# Shaping a minibinder against a DUF2000 protein

A phenylalanine near the end of the target's chain stands out at this site, an aromatic ring on a loop flanked by lysines and an aspartate. The target is a DUF2000 domain-containing protein from Bacteroidota, and the binder is a helical miniprotein of 71 residues. All structures and binding effects here are model predictions, and none has been measured.

Target sequence: MTYSNKIALIVRNDLLDWQKLNVASFLASAVAIEFPEVHGKPFVNASGSQYLPFVKHPVLVYQADDESQLKRAYARARERNLRIGIYTEPLFATKNEEENHIEIAKCTDDEQPLVGLVMYGDNKAVNKALDGLKFHP

Starting binder: VNIVAAVRGEDPEAEIQLDYLILYLVQVRSETDNPRFQELMEQYERASSDDDDRRISLLEQLAAIAEEEAQ

Predicted complex (target, then binder):
């Protein structure tokens, strides 16, 4: 049986506007990097020029009011074996990919200072992990 | 979009198309002053993901209002 997979992003609503954009950009990119099945095809305009593709899936964006609400969705996603990406507060101050790896490696599952989360997987499982969250305005 | 089949998980294509509809409904919420639409979106956000009948009813009402406002 085939079920559609779903992409959902959660960002903390108490972040600055640039931070929300940065978090969403990195986390959506993570899904595109990891899962070739979500790749769209390049666009072609009336002149025959091409543009970079989108992901094929809609990307739904939710908000979390605080870290507790975000960690609840994170735990539920892990319990359901969803594929997840995280963004943690120290990553705003890192200077390169190596420093990102160092910051995330400092913390265990329960210690991650989450500011953003992406999940990808079975549509019903994603919906259950998202229960109680609001769409980001 | 076949909202019933999508919410019940009976048609994978319908599930994807429902997510596109939801994205569109979020856009409509940002553009409309219609208080009924705003209230229904809040109800949908609070509805349990296990309550298929309520989710179906809310989505059908939201889609109908969105279509009326597009005309």
């Amino acid at each position: 049986m085939t079920y559609s997979n779903k992409i959902a992003l959660i960002v903390r609503n108490d972040l600055l506007d640039w931070q929300k954009l940065n978090v969403a950009s990195f986390l959506a990119s993570a899904v595109a990097i990891e899962f070739p099945e979500v790749h769209g095809k390049p666009f072609v305009n009336a002149s025959g020029s091409q543009y970079l593709p989108f992901v094929k899936h809609p990307v739904l964006v939710y908000q979390a009011d605080d870290e507790s609400q975000l960690k609840r969705a994170y735990a539920r996603a892990r319990e359901r074996n969803l594929r997840i990406g995280i963004y943690t507060e120290p990553l705003f101050a890192t200077k390169n990919e190596e420093e990102n790896h160092i910051e995330i490696a400092k913390c265990t599952d329960d210690e991650q200072p989450l500011v953003g989360l992406v999940m990808y997987g079975d549509n019903k499982a994603v919906n259950k992990a998202l229960d109680g969250l609001k769409f980001h305005p | 979009v076949n909202i019933v089949a999508a919410v019940r998980g009976e048609d994978p294509e319908a599930e994807i198309q429902l997510d596109y509809l939801i994205l569109y409904l979020v856009q409509v919420r940002s553009e409309t002053d219609n208080p009924r639409f705003q209230e229904l979106m809040e109800q949908y956000e609070r509805a349990s993901s296990d309550d298929d009948d309520r989710r179906i009813s809310l989505l059908e009402q939201l889609a109908a209002i969105a279509e009326e406002e597009a005309q």

At the start, the binder's Ile22, Val26, Met41, Tyr44 and Glu45 surround that ring, target Phe135. The binder's second helix also crosses target Pro58 and Leu60, while the loop after its third helix meets target Asn127, Lys128 and Asp131. Each trial alters the working design, meaning the best one so far.

## Trial 1: positions 16 and 23

Binder isoleucine 16, which only grazes target Ser4 and Pro58, goes to tyrosine. Leucine 23, resting on target Pro58 and Leu60, goes to glutamine. The pair is expected to strengthen the complex and becomes the working design.

Tyr16 lies against target Lys56 and His57 and hydrogen-bonds to the Lys56 backbone, while Gln23 keeps only Pro58. Elsewhere, binder Asp52 gains a salt bridge to target Lys124, and contacts near the target's N terminus shift. The tyrosine's reach probably helps, though it is not tested alone.

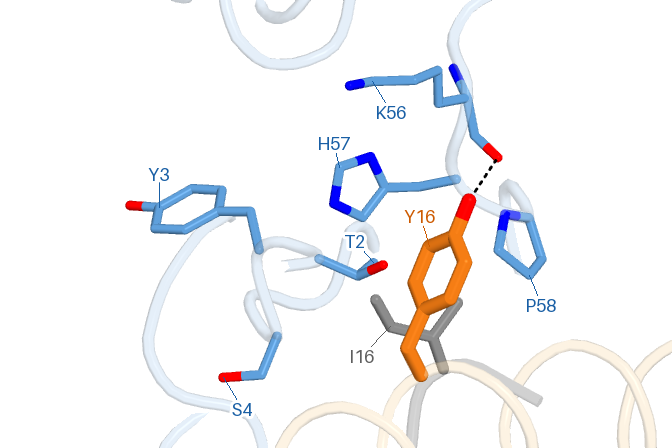
Isoleucine 16 to tyrosine near target Lys56 and His57, with the old side chain gray, the new one orange and target residues blue. These views use one predicted model apiece and draw its polar contacts as dashes; the text follows the consensus of the predictions, so the two can differ.

## Trial 2: positions 16 and 20

Binder tyrosine 16 goes to arginine and tyrosine 20 to asparagine. Both hydrogen-bond to the target's Lys56 backbone, and Tyr20 also covers target Pro58. Predicted affinity is compromised, so the working design stands.

The variant has no reliable placement. Removing both rings plausibly costs the broad packing this target loop accepts.

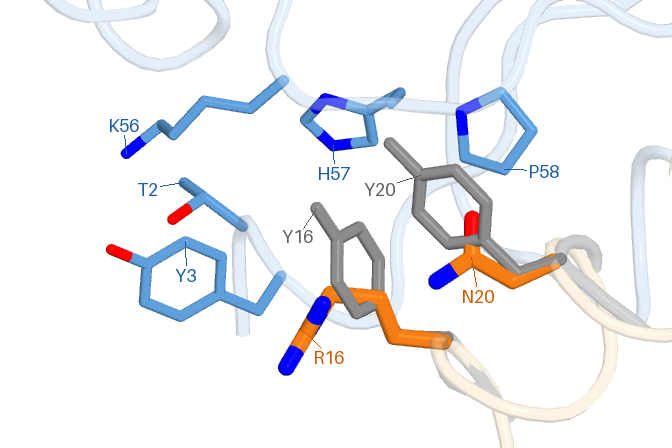
Tyrosine 16 to arginine and tyrosine 20 to asparagine, near target Lys56, His57 and Pro58.

## Trial 3: positions 26 and 49

Binder valine 26, against target Phe135, goes to tyrosine. Serine 49, which touches target Asn127 and bonds through its backbone to Asp131, goes to aspartate. With these changes, modelled binding falls steeply, and both are dropped.

The model cannot settle on a complex. Tyrosine may crowd target Phe135, and the new carboxylate may repel target Asp131.

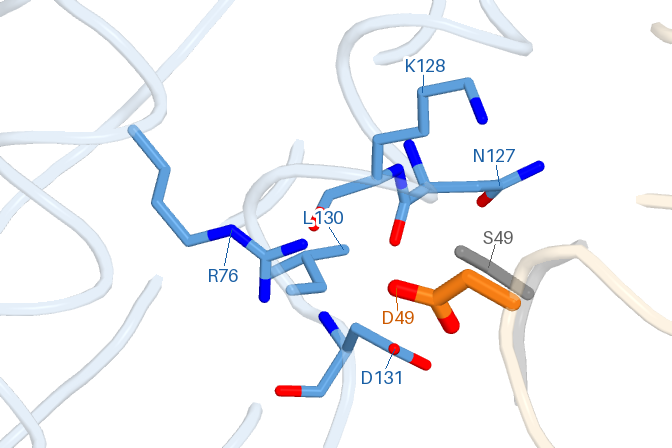
Serine 49 to aspartate, laid onto the earlier design's pose beside target Asn127 and Asp131.

## Trial 4: positions 16 and 19

Binder tyrosine 16, on target Lys56 and His57, goes to asparagine, and aspartate 19 to glutamate. Asp19 forms a salt bridge with target Lys6, hydrogen-bonds to Asn123 and touches Pro58 and Leu60. The prediction is a decline from the working design, which stays.

No dependable pose emerges. The lost ring and the longer acid could each contribute.

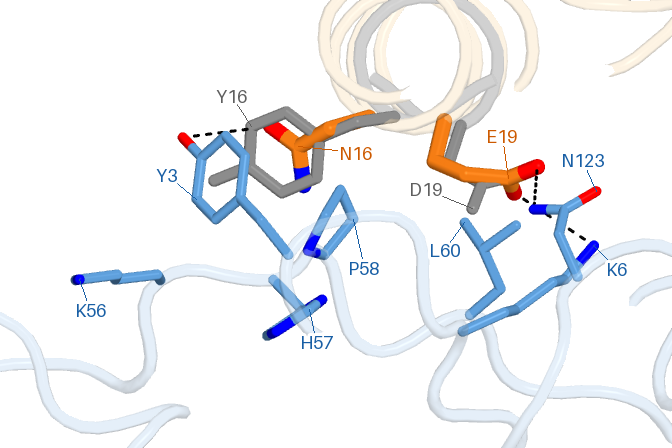
Tyrosine 16 to asparagine and aspartate 19 to glutamate, near target Lys6, Lys56 and Asn123.

## Trial 5: positions 7 and 12

Binder valine 7, whose backbone hydrogen-bonds to target Lys124, goes to glutamine. Proline 12, against target Ser4, goes to leucine. These changes are expected to weaken the complex and are set aside.

Gln7 now only brushes target Lys124, and Leu12 hardly reaches Tyr3 and Ser4. This edge of the interface seems to loosen.

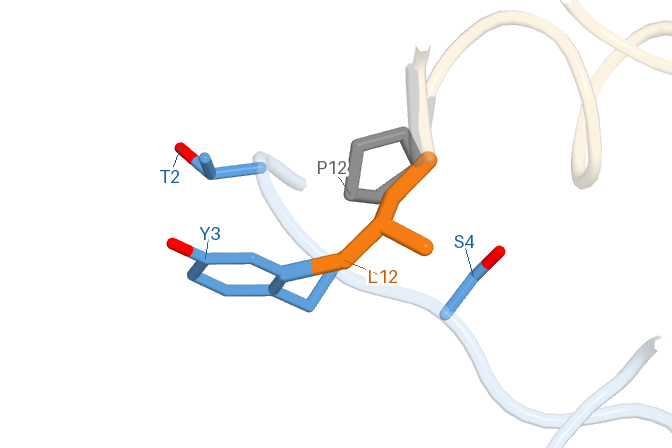
Proline 12 to leucine, beside target Tyr3 and Ser4.

## Trial 6: positions 45 and 50

Binder glutamate 45, which lies along target Lys134 and Phe135 and bonds to the Phe135 backbone, goes to glutamine. Aspartate 50, salt-bridged to target Lys128, goes to asparagine. Computed affinity suffers, and neither is kept.

Gln45 preserves the old contacts, but Asn50 nearly loses target Lys128. Neutralizing two acids beside lysines may be the cost, despite new links from binder Glu42 to target Lys134 and binder Arg29 to the backbone of target His136.

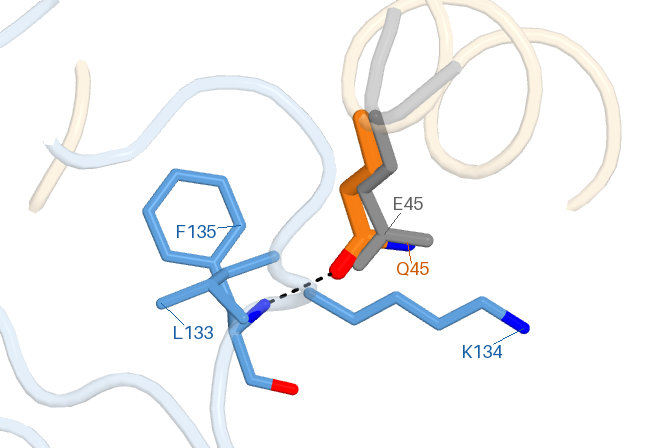
Glutamate 45 to glutamine, beside target Lys134 and Phe135.

## Trial 7: positions 44 and 45

Binder tyrosine 44 goes to histidine and glutamate 45 to threonine, both neighbors of target Phe135. Applied together, they send predicted binding sharply down and are discarded.

The binder's position becomes uncertain. Both replacements are smaller and probably leave the target's ring less well enclosed.

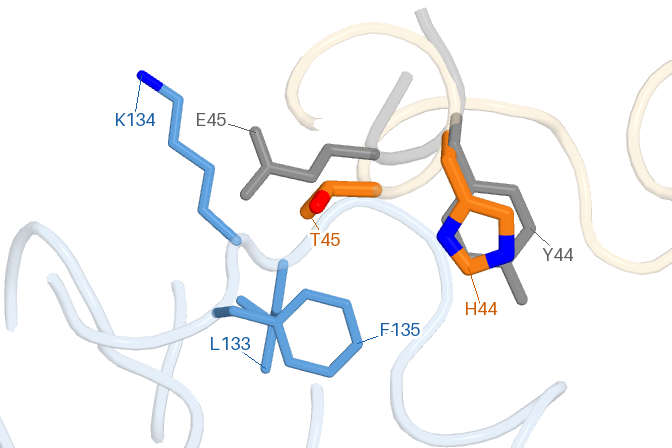
Tyrosine 44 to histidine and glutamate 45 to threonine, around target Phe135.

## Trial 8: position 13

Binder glutamate 13, which has no lasting target contact, goes to lysine. The model gives an improvement over the working design, and the lysine is carried forward.

Lys13 lies against target Tyr3, as binder Pro12 now does too. Binder Tyr16 reaches target Met1, and binder Glu15 moves from target Asn123 to Ser4. This lone change earns the credit, perhaps because lysine's long chain and positive charge suit an aromatic ring.

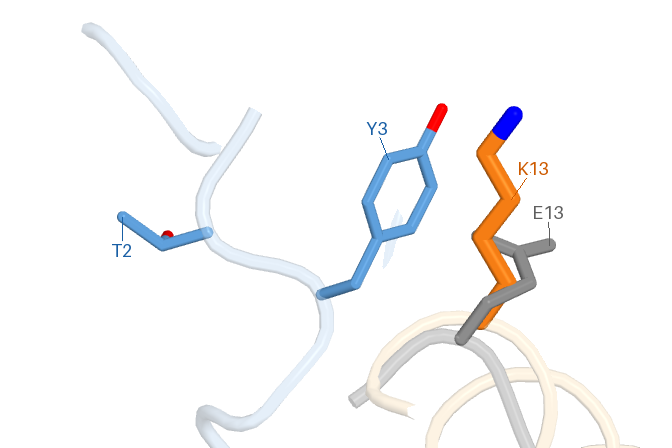
Glutamate 13 to lysine, beside target Thr2 and Tyr3.

## Trial 9: positions 15 and 20

Binder glutamate 15, on target Ser4, goes to tryptophan. Tyrosine 20, on target Pro58 and bonded to the Lys56 backbone, goes to arginine. The complex is expected to weaken greatly, so the working design stays.

There is no trustworthy pose to inspect. Tryptophan may be too bulky at 15, and arginine brings positive charge toward target Lys56 in place of a ring.

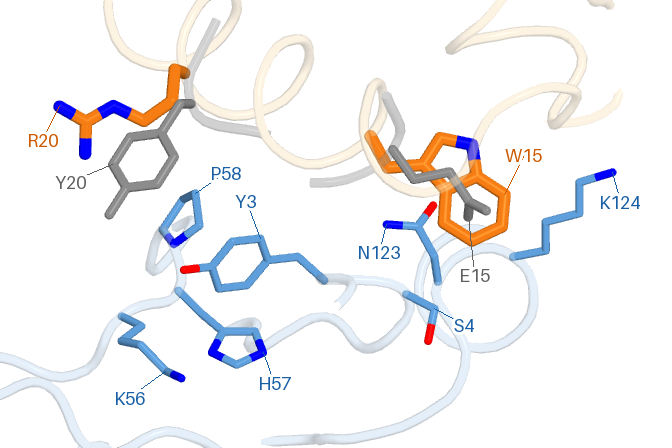
Glutamate 15 to tryptophan and tyrosine 20 to arginine, near target Ser4, Lys56 and Pro58.

## Trial 10: position 20

Binder tyrosine 20, with the same contacts to target Lys56 and Pro58, goes to leucine. Predicted affinity is lower, and tyrosine is retained.

Leu20 still touches target Pro58 but makes no hydrogen bond. Binder Tyr16 slips from packing on target Lys56 toward Pro58, and binder Pro12 leaves target Tyr3. Hydrophobicity alone seems insufficient here, and a broad ring may help seat the helix.

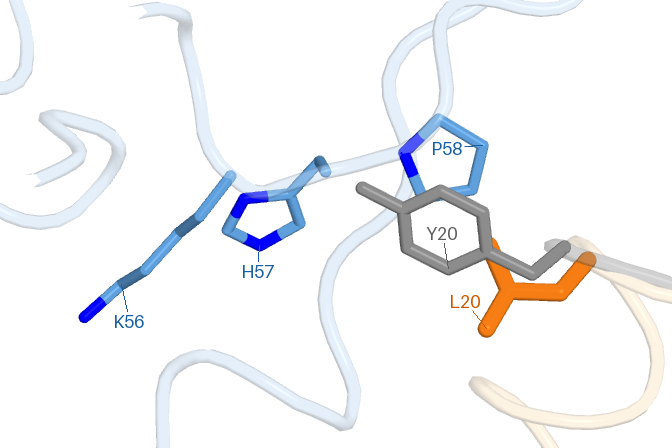
Tyrosine 20 to leucine, near target Lys56, His57 and Pro58.

## Trial 11: positions 19 and 48

Binder aspartate 19, partner of target Lys6 and Asn123, goes to glutamate. Serine 48, just skimming target Asp131, also goes to glutamate. If both are made, modelled binding goes down, so neither is adopted.

Glu19 keeps the salt bridge and hydrogen bond but leaves target Leu60. Glu48 sits near target Asp131, and binder Arg55 approaches target Lys124. These like-charge pairings could explain the loss, as could the longer acid at 19.

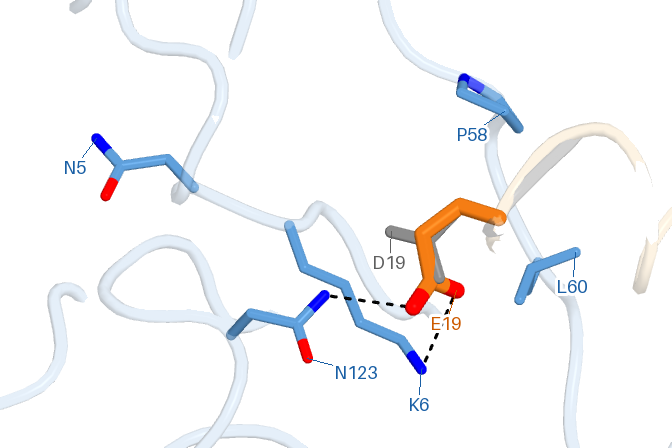
Aspartate 19 to glutamate, near target Lys6, Leu60 and Asn123.

## Trial 12: positions 19 and 45

Binder aspartate 19, bridging to target Lys6, goes to threonine. Glutamate 45, bonded to the target's Phe135 backbone, goes to asparagine. The computed result is a large decline, and the working design is unchanged.

The model finds no convincing arrangement. Threonine cannot form the salt bridge and asparagine has less reach, so two separate anchors may fail together.

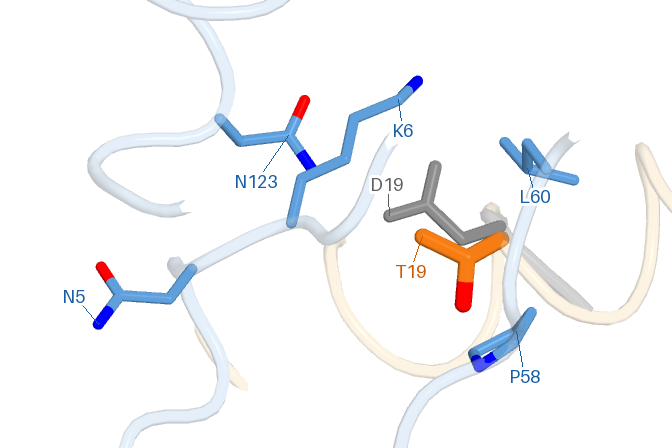
Aspartate 19 to threonine, laid onto the earlier design's pose near target Lys6 and Asn123.

## Trial 13: positions 16 and 45

Binder tyrosine 16, now touching target Met1, Tyr3, Lys56 and His57, goes to glutamine. Glutamate 45, along target Lys134 and Phe135, goes to aspartate. The pair is expected to weaken the complex severely and is dropped.

The placement is again unreliable. Aspartate keeps the charge at 45, which points to lost length there, the lost ring at 16, or both.

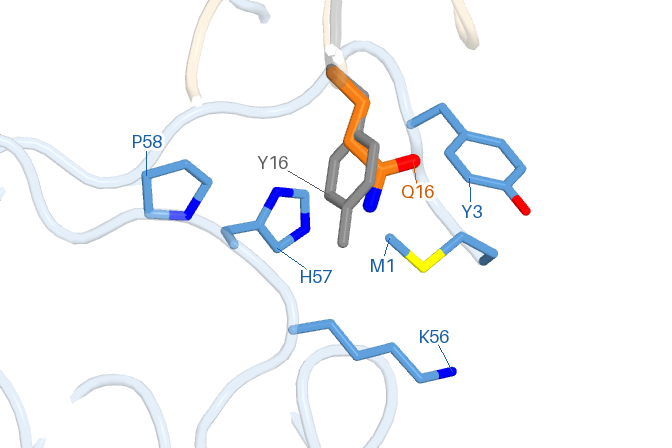
Tyrosine 16 to glutamine, laid onto the earlier design's pose near target Tyr3, Lys56 and His57.

## Trial 14: positions 15 and 20

Binder glutamate 15, against target Ser4, goes to glutamine. Tyrosine 20, covering target Pro58 and bonded to the Lys56 backbone, goes to tryptophan. Predicted affinity improves, making this the working design.

Gln15 rests on target Asn123, and Trp20 spans His57 and Pro58 without the old hydrogen bond. Taken with the leucine variant, this suggests that aromatic surface matters more at 20 than that bond, although Gln15 may share the credit.

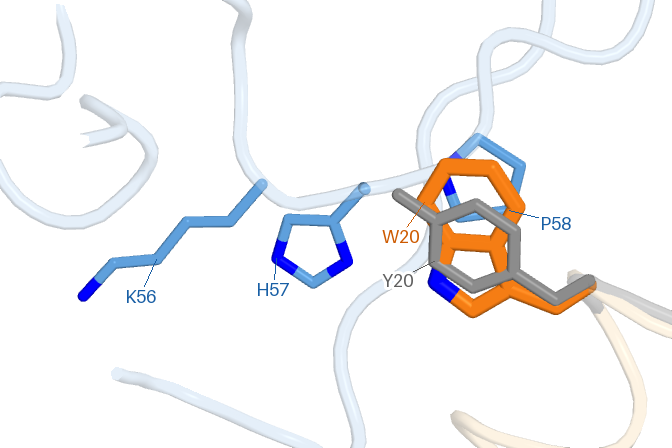
Tyrosine 20 to tryptophan, beside target His57 and Pro58.

## Trial 15: positions 23 and 50

Binder glutamine 23, on target Pro58, and aspartate 50, paired with target Lys128, both go to tyrosine. With the two in place, modelled binding goes up, and both are kept.

Tyr23 covers target Pro58 and Leu60, while binder Asp19 leaves Leu60. Tyr50 lies along target Lys128 and hydrogen-bonds to Arg80, and binder Ser49 shifts from target Asn127 to Lys128. The added packing and hydrogen bond apparently outweigh the lost salt bridge.

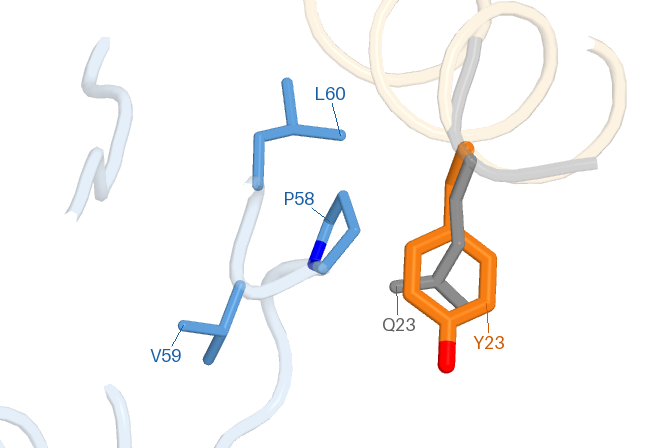
Glutamine 23 to tyrosine, beside target Pro58 and Leu60.

## Trial 16: positions 45 and 50

Binder glutamate 45, at target Lys134 and Phe135, goes to leucine. Tyrosine 50, at target Arg80 and Lys128, goes to phenylalanine. The prediction falls far below the working design, which stands.

No firm pose is found. Both side chains lose their hydrogen-bonding groups, which probably suits these basic surroundings poorly.

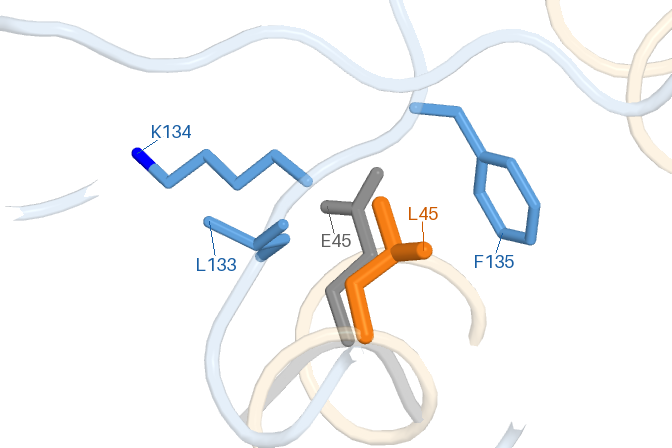
Glutamate 45 to leucine, laid onto the earlier design's pose beside target Lys134 and Phe135.

## Trial 17: positions 46 and 49

Binder arginine 46, without a steady target contact, goes to alanine. So does serine 49, which touches target Lys128 and bonds to Asp131 through both side chain and backbone. The changes are expected to strengthen the complex and join the working design.

Ala46 makes no lasting contact, and Ala49 keeps the packing and backbone bond, so the serine hydroxyl looks dispensable. Binder Tyr50 gains a hydrogen bond to target Arg76. The loop may sit better, or removing a positive charge near this basic surface may help.

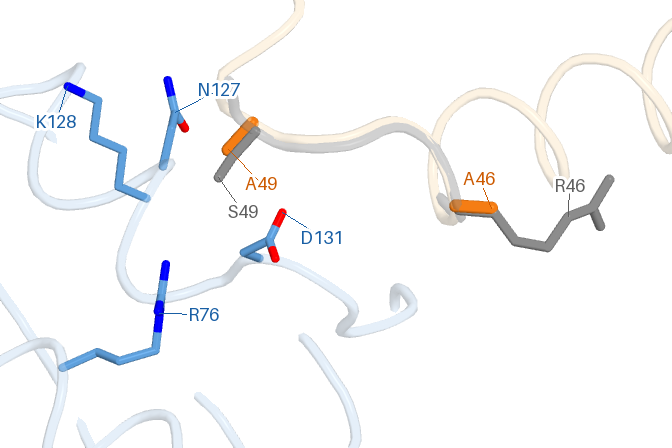
Arginine 46 and serine 49 to alanine, with target Arg76, Lys128 and Asp131.

## Trial 18: positions 12 and 69

Binder proline 12, on target Tyr3 and Ser4, goes to glycine. Glutamate 69, with no regular target contact, goes to leucine. Predicted affinity is essentially unaltered, and the working design stays.

Gly12 scarcely meets either target residue, and Leu69 finds no partner. The proline's packing appears to matter little at this stage.

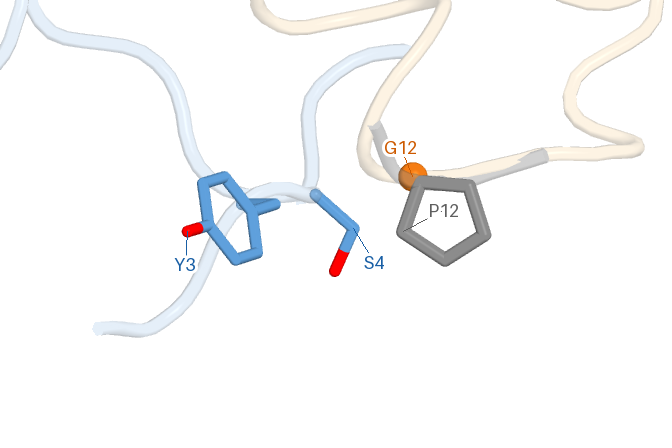
Proline 12 to glycine, beside target Tyr3 and Ser4.

## Trial 19: positions 39 and 62

Binder glutamate 39 goes to aspartate and leucine 62 to isoleucine, neither being in steady contact with the target. Modelled binding stays about flat, and the changes are not kept.

Neither replacement engages the target, as one might expect of conservative changes outside the interface.

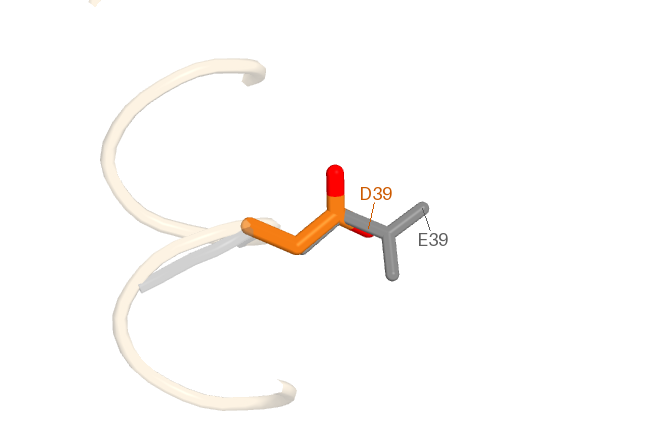
Glutamate 39 to aspartate, with no target residue close enough to be drawn.

## What the target wants from a binder

The best design is that of trial 17, predicted to bind far better than the start and with a confidently modelled interface. It carries Lys13, Gln15, Tyr16, Trp20, Tyr23, Ala46, Ala49 and Tyr50.

Final binder: VNIVAAVRGEDPKAQYQLDWLIYYLVQVRSETDNPRFQELMEQYEAASAYDDDRRISLLEQLAAIAEEEAQ

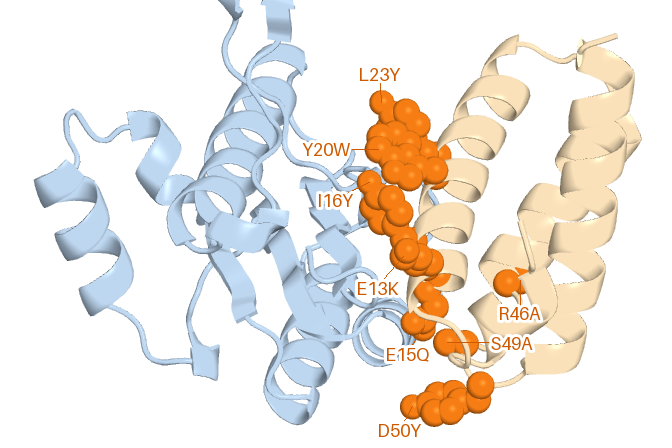
The final complex, target pale blue and binder pale orange, with side chains that differ from the start as orange spheres.

The predictions favor aromatic side chains at binder positions 16, 20 and 23, spread over the target's Lys56 to Leu60 stretch. Beside them they favor lysine at 13 against target Tyr3, glutamine at 15 against Asn123, and aspartate at 19 for Lys6 and Asn123.

Around target Phe135, they favor keeping binder Ile22, Val26, Met41, Tyr44 and Glu45. Every variant that replaces Glu45 is predicted to bind less well, although each carries a second change. Nearby, the preference is for alanine at binder 46 and 49 and tyrosine at 50, whose ring follows target Lys128 while its hydroxyl reaches Arg76 and Arg80.

The predictions argue against giving up the rings at binder 16 and 20, replacing Asp19, crowding or uncovering target Phe135, and placing acids at binder 48 or 49 beside target Asp131. Most of these preferences come from paired changes, and only the gain from Lys13 and the advantage of tyrosine over leucine at 20 are computed in isolation.